The antibody Fv studied here covers a largely polar surface of a bacterial DUF1805 domain-containing protein, where loops and helices present lysines, glutamates and asparagines alongside a few aromatic side chains.

Target sequence: MVLVGINYNYTKESEKMNWNNLSKERIELGLPLLIVKGSKGFLACGYINAETCNKTNEACAIVSGVKTHNDMVNAEIKIVSKKAEELGVKVGMKGQAALELFR

Starting design: VH: EVQLVESGGGLVQPGGSLRLSCVASGFTLSNNEMNWVRQAPGKGLEWLSYIGALRGTTYYADSVKGRFTISRDNAKNSMYLQMNSLRAEDTAVYYCVRENYIDDDDDEPEVFDSWGQGTLVTVSS VL: DIVMTQSPLSLPVTPGEPASISCRSSQSVLYRSYNLLDWYLQKPGQSPQLLIYLASNRFSGVPDRFSGSGSGTDFTLKISRVEAEDVGVYYCMQSNGGYTFGQGTRLEIK

Structure prediction before any mutation:
Amino acid sequence: MVLVGINYNYTKESEKMNWNNLSKERIELGLPLLIVKGSKGFLACGYINAETCNKTNEACAIVSGVKTHNDMVNAEIKIVSKKAEELGVKVGMKGQAALELFR
Amino acid sequence: EVQLVESGGGLVQPGGSLRLSCVASGFTLSNNEMNWVRQAPGKGLEWLSYIGALRGTTYYADSVKGRFTISRDNAKNSMYLQMNSLRAEDTAVYYCVRENYIDDDDDEPEVFDSWGQGTLVTVSS
Amino acid sequence: DIVMTQSPLSLPVTPGEPASISCRSSQSVLYRSYNLLDWYLQKPGQSPQLLIYLASNRFSGVPDRFSGSGSGTDFTLKISRVEAEDVGVYYCMQSNGGYTFGQGTRLEIK
């Protein structure tokens, strides 16, 4: 395969997120309500309360200051539910890393 | 409101070093691909360096490769350009630039959607 | 590197008249279905601002008198009726192989 601008396009492709087996959800509210759902748990924006995930026995991790799903995967996790912690998800982890555990 | 504010420009002798800073507000800098672009006085725009959001991959124009280093500090919501072995031809206004998706669709290419005001670097003896 | 060549480099225009700026790349800027070609305006004393992305899409807040067209290696920015606020330097930029800008087209009111 011959690529125009060899190394440059190749570099930017390595920075793209792999969305296989993940579901992106967006609802337009005052700020967008954002969720990325895997088979084992989900990453959510600040509209979602992790304590609710504890009551429903669900794995969730919360990021803040996000306006797109790309923001979410690059953001640092602020809060984790108990089930998410059991899967190895930790505060300070990038959203992308949590999604690997939720996938 | 998205803002990018560059600082650290000034007068420096050839062979000297300078570190530019770019402080972001209104968004989390580490969520975006970021770039440095310069403009020599009375001249056009020249891209210099890139840093990726997901993996932090860095990339440089040939004109600055080996002399300039892009980095960021997420705790300070800031990006930096370390410039070493400065030459007269490095005299320019230096811009911090955010690269972003137009909407929430990362299948589309990103664009340079926000630029700082620039900071002037003058390399002269 | 992909070289971007703009013409004209200087464009004096009477207010209310159309203007057209050409940008040609040394290699195709087509990546998949996207022409990776954007247009920026740098007004006097200001930083560049995005006008047109992916050859033909107006960025948010850009008046509809601005339009972009072209594919592959040949691109055009048109202003249907130039206004005083349109003064500045227009740059095309490709992002298919690194990032390279055209030399700029200075638009002035005469």

Every structure and binding outcome here comes from computation, not experiment. Numbering is sequential along each chain. Binder residues are marked heavy or light, and all others belong to the target.

At the start, heavy CDR2 cradles target E15 with hydrogen bonds, heavy E33 and E99 form salt bridges with target K12, and heavy CDR3 reaches target K24 and R26.

## Mutant 1

How would heavy L54F with light N96L change engagement with the target?

Result: Predicted engagement weakens greatly. Heavy F54 reaches M17 but loses a backbone hydrogen bond to N74, and heavy A53 loses its own to K94. Light L96 gains backbone bonds to Y8 and N9. The larger ring may unsettle heavy CDR2, though the two swaps cannot be separated here.

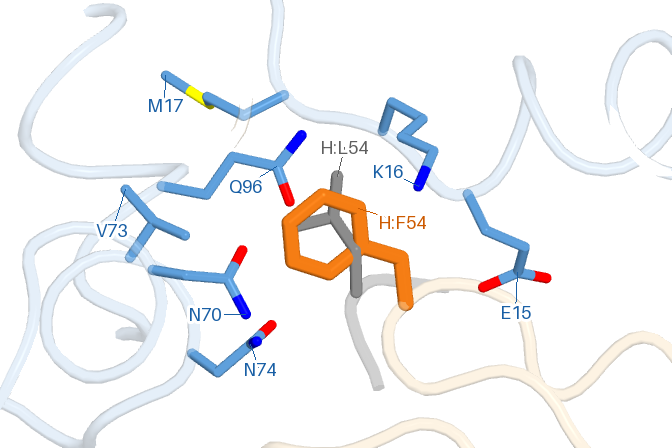
Heavy L54F near target E15, M17 and N74, with the old side chain gray, the new one orange and target residues blue. Dashes in these pictures mark polar contacts in a single prediction; a bond that most other predictions lack is treated as absent in the text.

## Mutant 2

What do heavy N31S and A53Y do to affinity?

Result: They sharply lower predicted affinity. Heavy N31 and A53 both bond to the target through their backbones, but the mutant cannot be placed reliably for comparison. Tyrosine may be too large for the alanine's site.

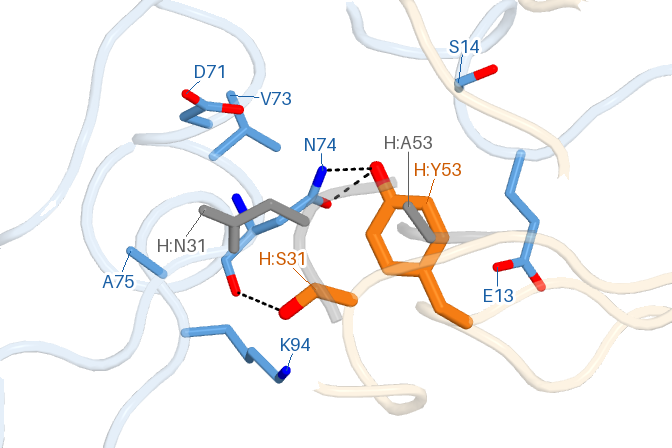
Heavy A53Y and N31S near target D71, N74 and K94.

## Mutant 3

Where does a mutant with heavy N31F, light Y31F and light N96L stand against the best design so far?

Result: Ahead in predicted binding, so all three swaps carry forward. Heavy F31 keeps the asparagine's backbone bonds to N70 and N74 and extends its packing to V66 and A75. Light F31 gives up a hydrogen bond to E13, light L96 touches G5, and heavy G26 and L54 gain backbone bonds to target K67 and K94, respectively. Covering more nonpolar surface plausibly helps, but no single swap can claim the gain.

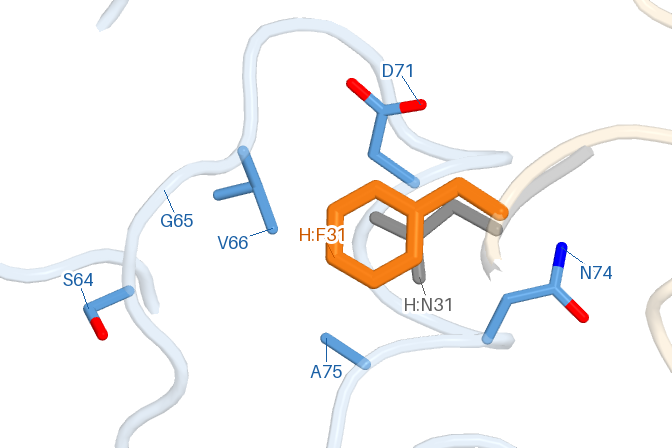
Heavy N31F near target V66, D71, N74 and A75.

## Mutant 4

Are heavy T28P, F31L and L54Y tolerated without loss of affinity?

Result: No, predicted affinity falls. Heavy L31 loses the ring's contact with V66 and the backbone bond to N70. Heavy Y54 adds packing against M17 and V73 but trades backbone bonds to N74 and K94 for one to Q96. Heavy position 28 offers little contact either way. Extra packing apparently fails to repay the lost bonds.

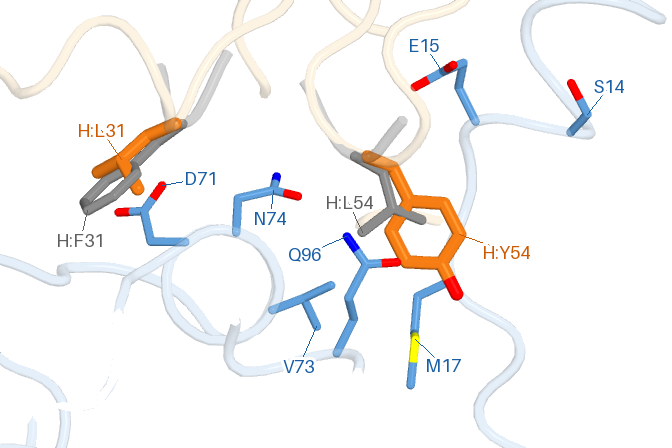
Heavy L54Y and F31L near target M17, V73, N74 and Q96.

## Mutant 5

What is the predicted effect of heavy Y50F and D106P on binding?

Result: Positive. Both swaps join the best design so far. Without its hydroxyl, the ring at heavy 50 lies against K12 and E15 instead of T11. Heavy P106 rests on W19 and K24, replacing the aspartate's hydrogen bond and salt bridge. Proline may suit the flat tryptophan and the lysine's hydrocarbon stem while stiffening the loop, although either swap could supply the gain.

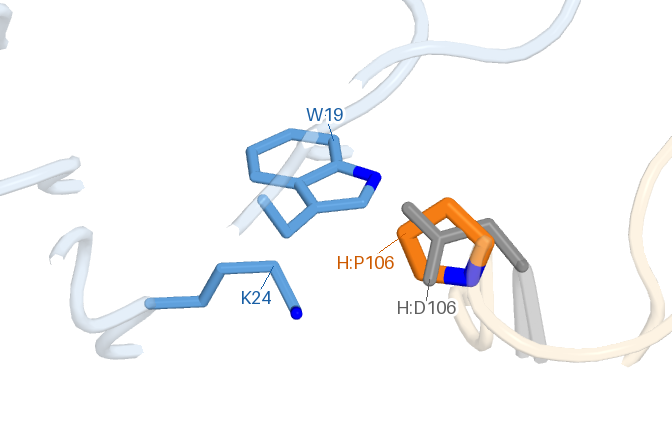
Heavy D106P beside target W19 and K24.

## Mutant 6

How would heavy A53N, P106S and D107K change engagement?

Result: Modelled engagement weakens. Heavy N53 keeps its backbone bonds and adds contact with N74. However, heavy S106 lets go of W19 and K24, and heavy K107 loses the aspartate's salt bridge to K24. A positive charge facing that lysine probably discourages the loop from settling there.

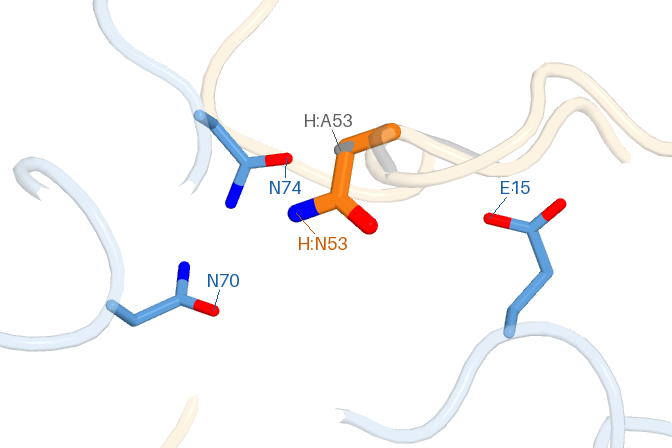
Heavy A53N near target E15, N70 and N74.

## Mutant 7

What happens to affinity with heavy F31K, heavy D104H and light F31M?

Result: Predicted affinity drops steeply. Heavy H104 touches R26 and T68 but lacks the aspartate's salt bridge to R26 and hydrogen bonds to H69. Heavy K31 bonds to the G65 backbone while losing N70 and D71. Light M31 retains contact with Y10, so the heavy swaps are the likelier causes.

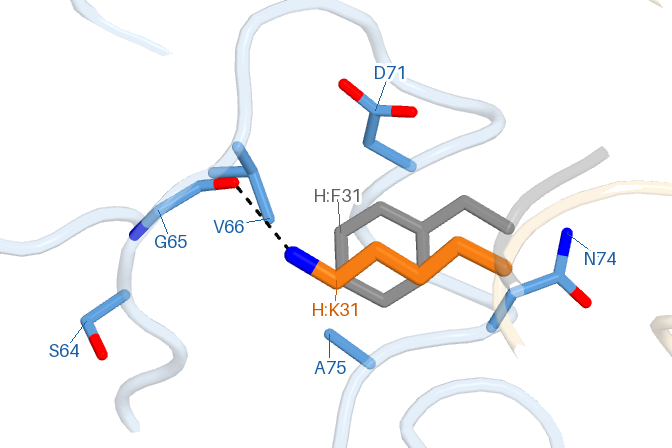
Heavy F31K near target G65, D71, N74 and A75.

## Mutant 8

Where do heavy Y59F and light F31W leave binding relative to the best design so far?

Result: About level in the prediction, and neither swap is kept. Heavy F59 loses a hydrogen bond to the T11 backbone but lies against T11 and K12. Light W31 meets Y10 as phenylalanine does. The tyrosine's hydroxyl therefore seems dispensable.

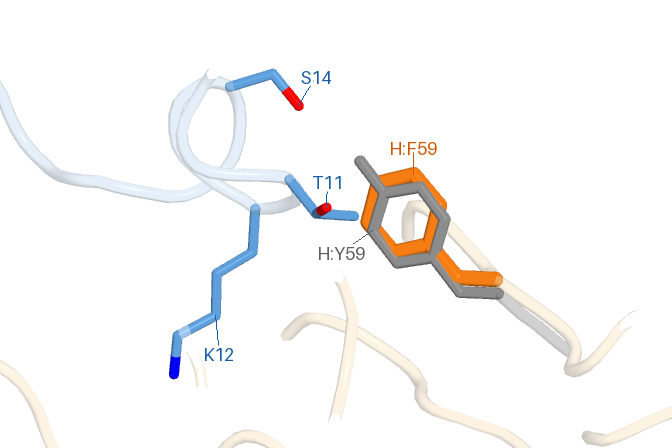
Heavy Y59F beside target T11, K12 and S14.

## Mutant 9

Can the binder take heavy F31L and light L96I without losing affinity?

Result: No, computed affinity declines. Light I96 preserves the leucine's packing against N9 and Y10 and its backbone bond with T11. Heavy L31 still touches D71, N74 and A75 but again loses the N70 bond, suggesting that phenylalanine seats this backbone better. The salt bridge from heavy D107 to K24 also disappears.

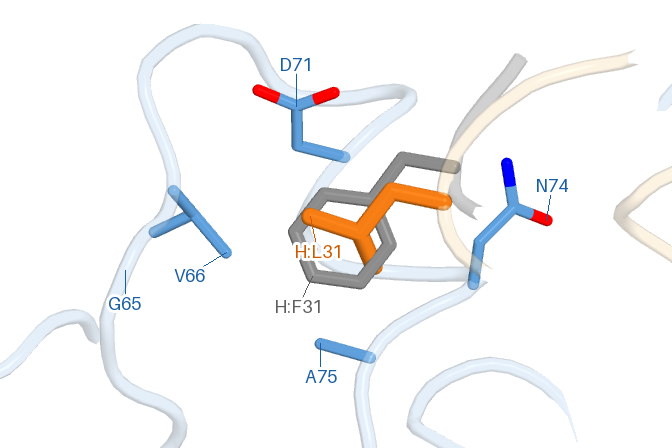
Heavy F31L near target D71, N74 and A75.

## Mutant 10

What is the expected effect of heavy A53H, heavy P106W and light L96W on binding?

Result: Strongly negative. Heavy W106 extends the proline's contacts to H69 and N70, and heavy H53 bonds to N74 but releases K94. Light W96 exchanges N9, Y10 and T11 for a backbone bond with Y8. Heavy F31 and L54 lose their bonds to N74, and heavy E33 its salt bridge to K12. The added bulk may push established contacts apart.

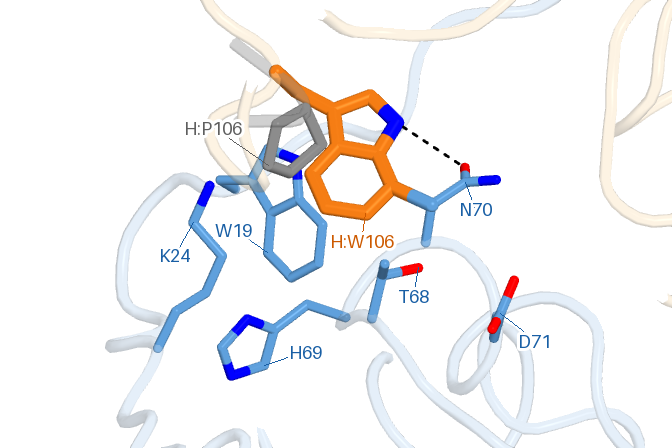
Heavy P106W near target W19, K24, H69 and N70.

## Mutant 11

How would engagement respond to heavy G52W, E99Q and E110K?

Result: It is predicted to weaken severely, and no dependable bound structure emerges. Both original glutamates pair with target K12, and the swaps neutralize one and reverse the other. Tryptophan may also crowd the loop where heavy G52 grazes E15. Either change could explain the loss.

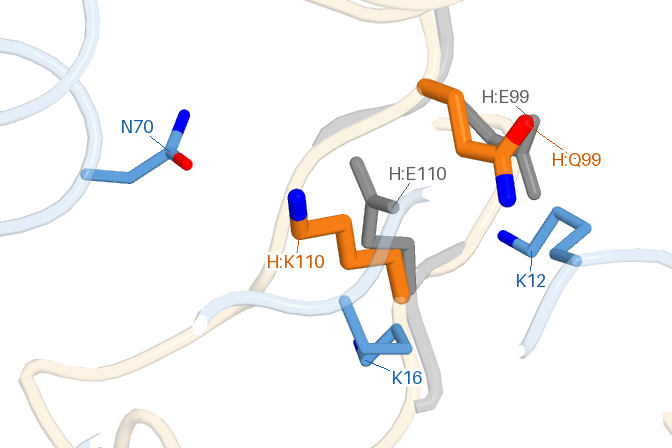
Heavy E110K and E99Q, laid onto the earlier design's pose, near target K12, K16 and N70.

## Mutant 12

What do heavy G52V, E99W and E108Y do to affinity?

Result: They lower predicted affinity greatly, leaving the new contacts uncertain. Tryptophan cannot replace the salt bridge from heavy E99 to K12. Heavy G52 and E108 only brush the target, though glycine may matter for loop shape. As in mutant 11, the glycine and the acid change together, so their roles remain entangled.

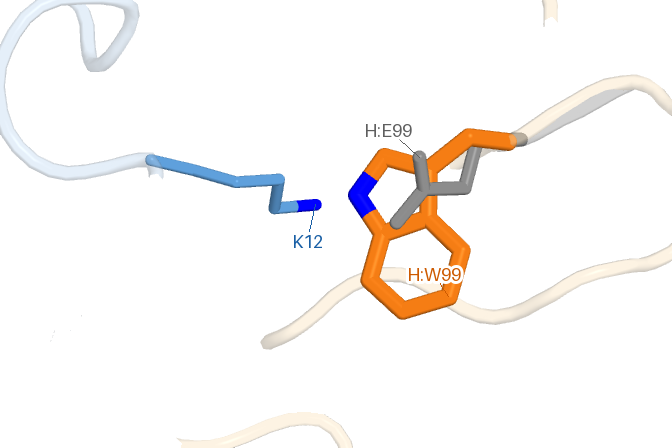
Heavy E99W, laid onto the earlier design's pose, beside target K12.

## Mutant 13

Where does a mutant with heavy F50Q, L54D and G56W stand against the best design so far?

Result: Far behind in predicted binding, with no trustworthy placement on the target. All three original residues contact E15. Aspartate could repel that glutamate, tryptophan could distort the turn around it, and glutamine removes an aromatic packing surface.

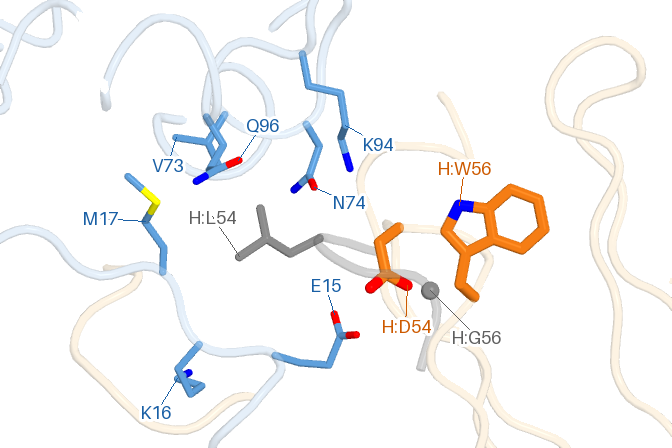
Heavy L54D and G56W, laid onto the earlier design's pose, near target E15, M17 and Q96.

## Mutant 14

Are heavy L54Y and light R32I tolerated without loss of affinity?

Result: No, modelled affinity decreases. Heavy Y54 lies against K94 and Q96, giving up the leucine's packing with E15 and M17 and its backbone bonds to N74 and K94. Light I32 cannot keep the arginine's salt bridge to E13. The binder also shifts on the target, and both swaps may contribute.

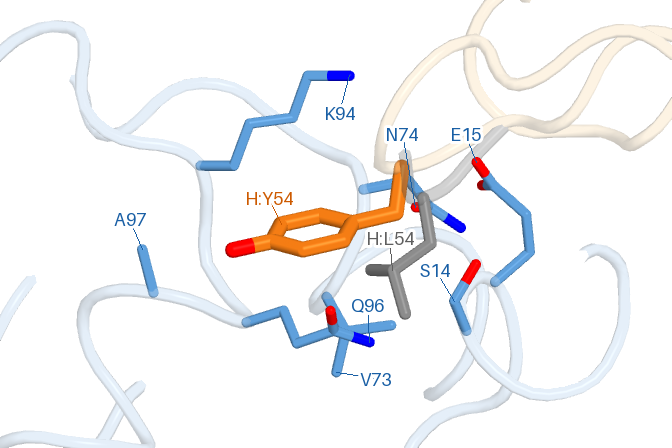
Heavy L54Y near target E15, N74, K94 and Q96.

## Mutant 15

Briefly, what is the predicted effect of heavy F31L and L54F on binding?

Result: Very negative. Heavy L31 keeps its packing partners but loses the backbone bonds to N70 and N74. Heavy F54 adds contact with V73 but loses its bonds to N74 and K94. Each aromatic tried at heavy 54 forfeits the N74 bond, suggesting that a ring displaces the backbone.

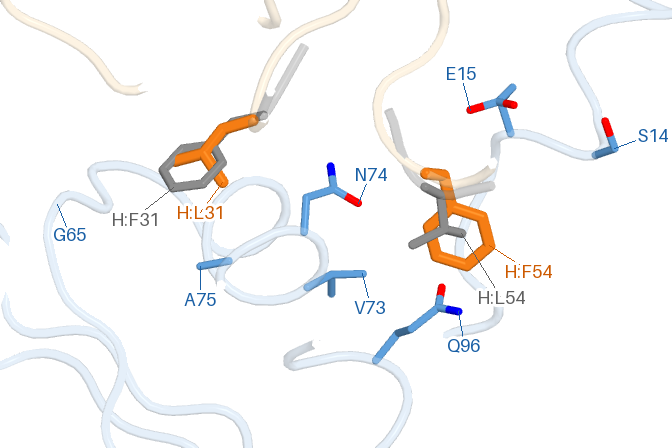
Heavy L54F and F31L near target E15, V73, N74 and A75.

## Mutant 16

How would heavy G26Y, S30F and R55F change engagement?

Result: Predicted engagement is much weaker. Before the swaps, heavy G26 bonds to K67, heavy S30 skims N74, and heavy R55 bonds to S14 and E15. Three rings may fit these polar sites poorly, but the modelled complex is too uncertain to show the cause.

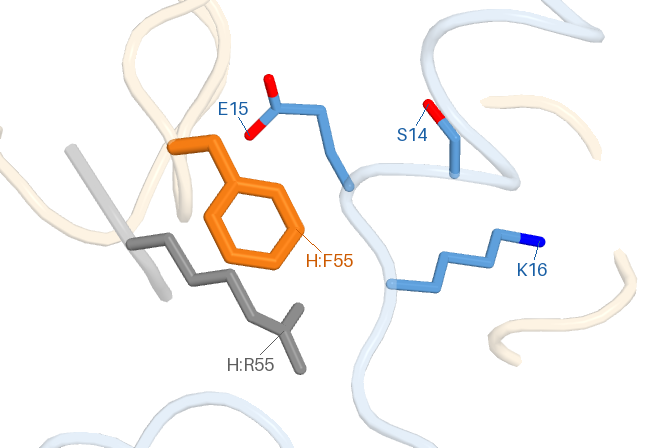
Heavy R55F near target S14, E15 and K16.

## Mutant 17

What do heavy F31I, heavy Y101L and light F31I do to affinity?

Result: They lower predicted affinity. Heavy I31 loses the backbone bond to N70. Heavy L101 still touches N70 but lacks the tyrosine's hydrogen bond to K16, and light I31 leaves Y10. The binder shifts, perhaps because the smaller side chains brace it less well than the rings.

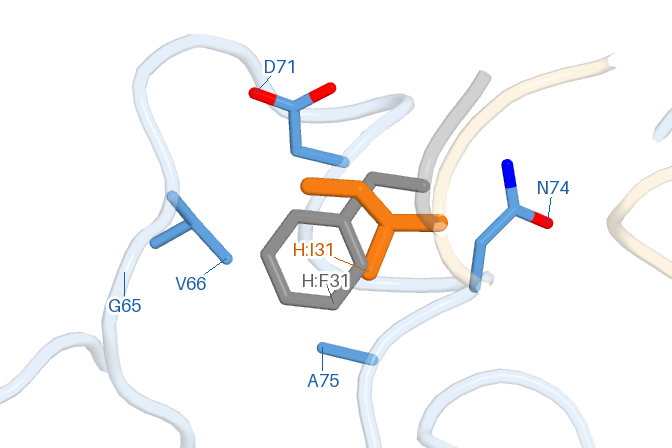
Heavy F31I near target D71, N74 and A75.

## What the target favors

The best design overall is mutant 5, predicted to bind far better than the start. It carries heavy N31F, Y50F and D106P with light Y31F and N96L.

Final sequence: VH: EVQLVESGGGLVQPGGSLRLSCVASGFTLSFNEMNWVRQAPGKGLEWLSFIGALRGTTYYADSVKGRFTISRDNAKNSMYLQMNSLRAEDTAVYYCVRENYIDDDPDEPEVFDSWGQGTLVTVSS VL: DIVMTQSPLSLPVTPGEPASISCRSSQSVLFRSYNLLDWYLQKPGQSPQLLIYLASNRFSGVPDRFSGSGSGTDFTLKISRVEAEDVGVYYCMQSLGGYTFGQGTRLEIK

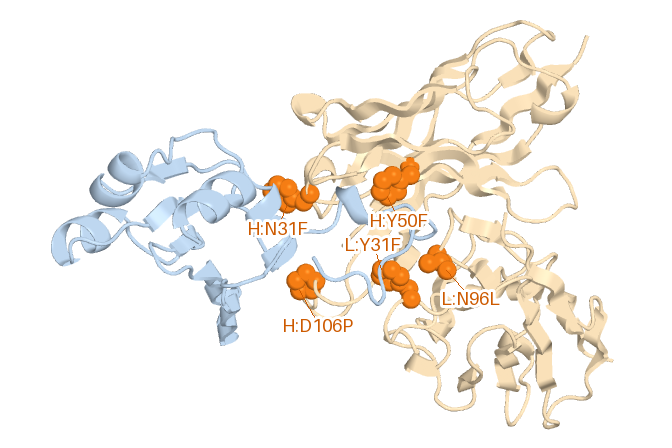
The final complex, with the target pale blue, the binder pale orange and side chains that differ from the start as orange spheres.

Because the swaps come in groups, preferences at single positions are inferences. The predictions favor nonpolar packing that preserves backbone hydrogen bonds: phenylalanine at heavy 31 against D71, N74 and A75, and leucine at heavy 54 within the loop holding E15, with small residues at heavy 52, 53 and 56. The best design also places heavy F50 against K12 and E15, heavy P106 against W19, and light F31 and L96 against target Y10.

Around this packing, they favor complementary charges: acids at heavy 33, 99 and 110 for K12, at heavy 104 for R26 and at heavy 107 for K24, and arginine at light 32 for E13. Heavy 59 and light 31 appear to tolerate a different aromatic. The predictions disfavor combinations that strip these salt bridges, replace the ring at heavy 31, or crowd heavy 52 to 56 with bulky rings, even when the larger side chain touches more of the target.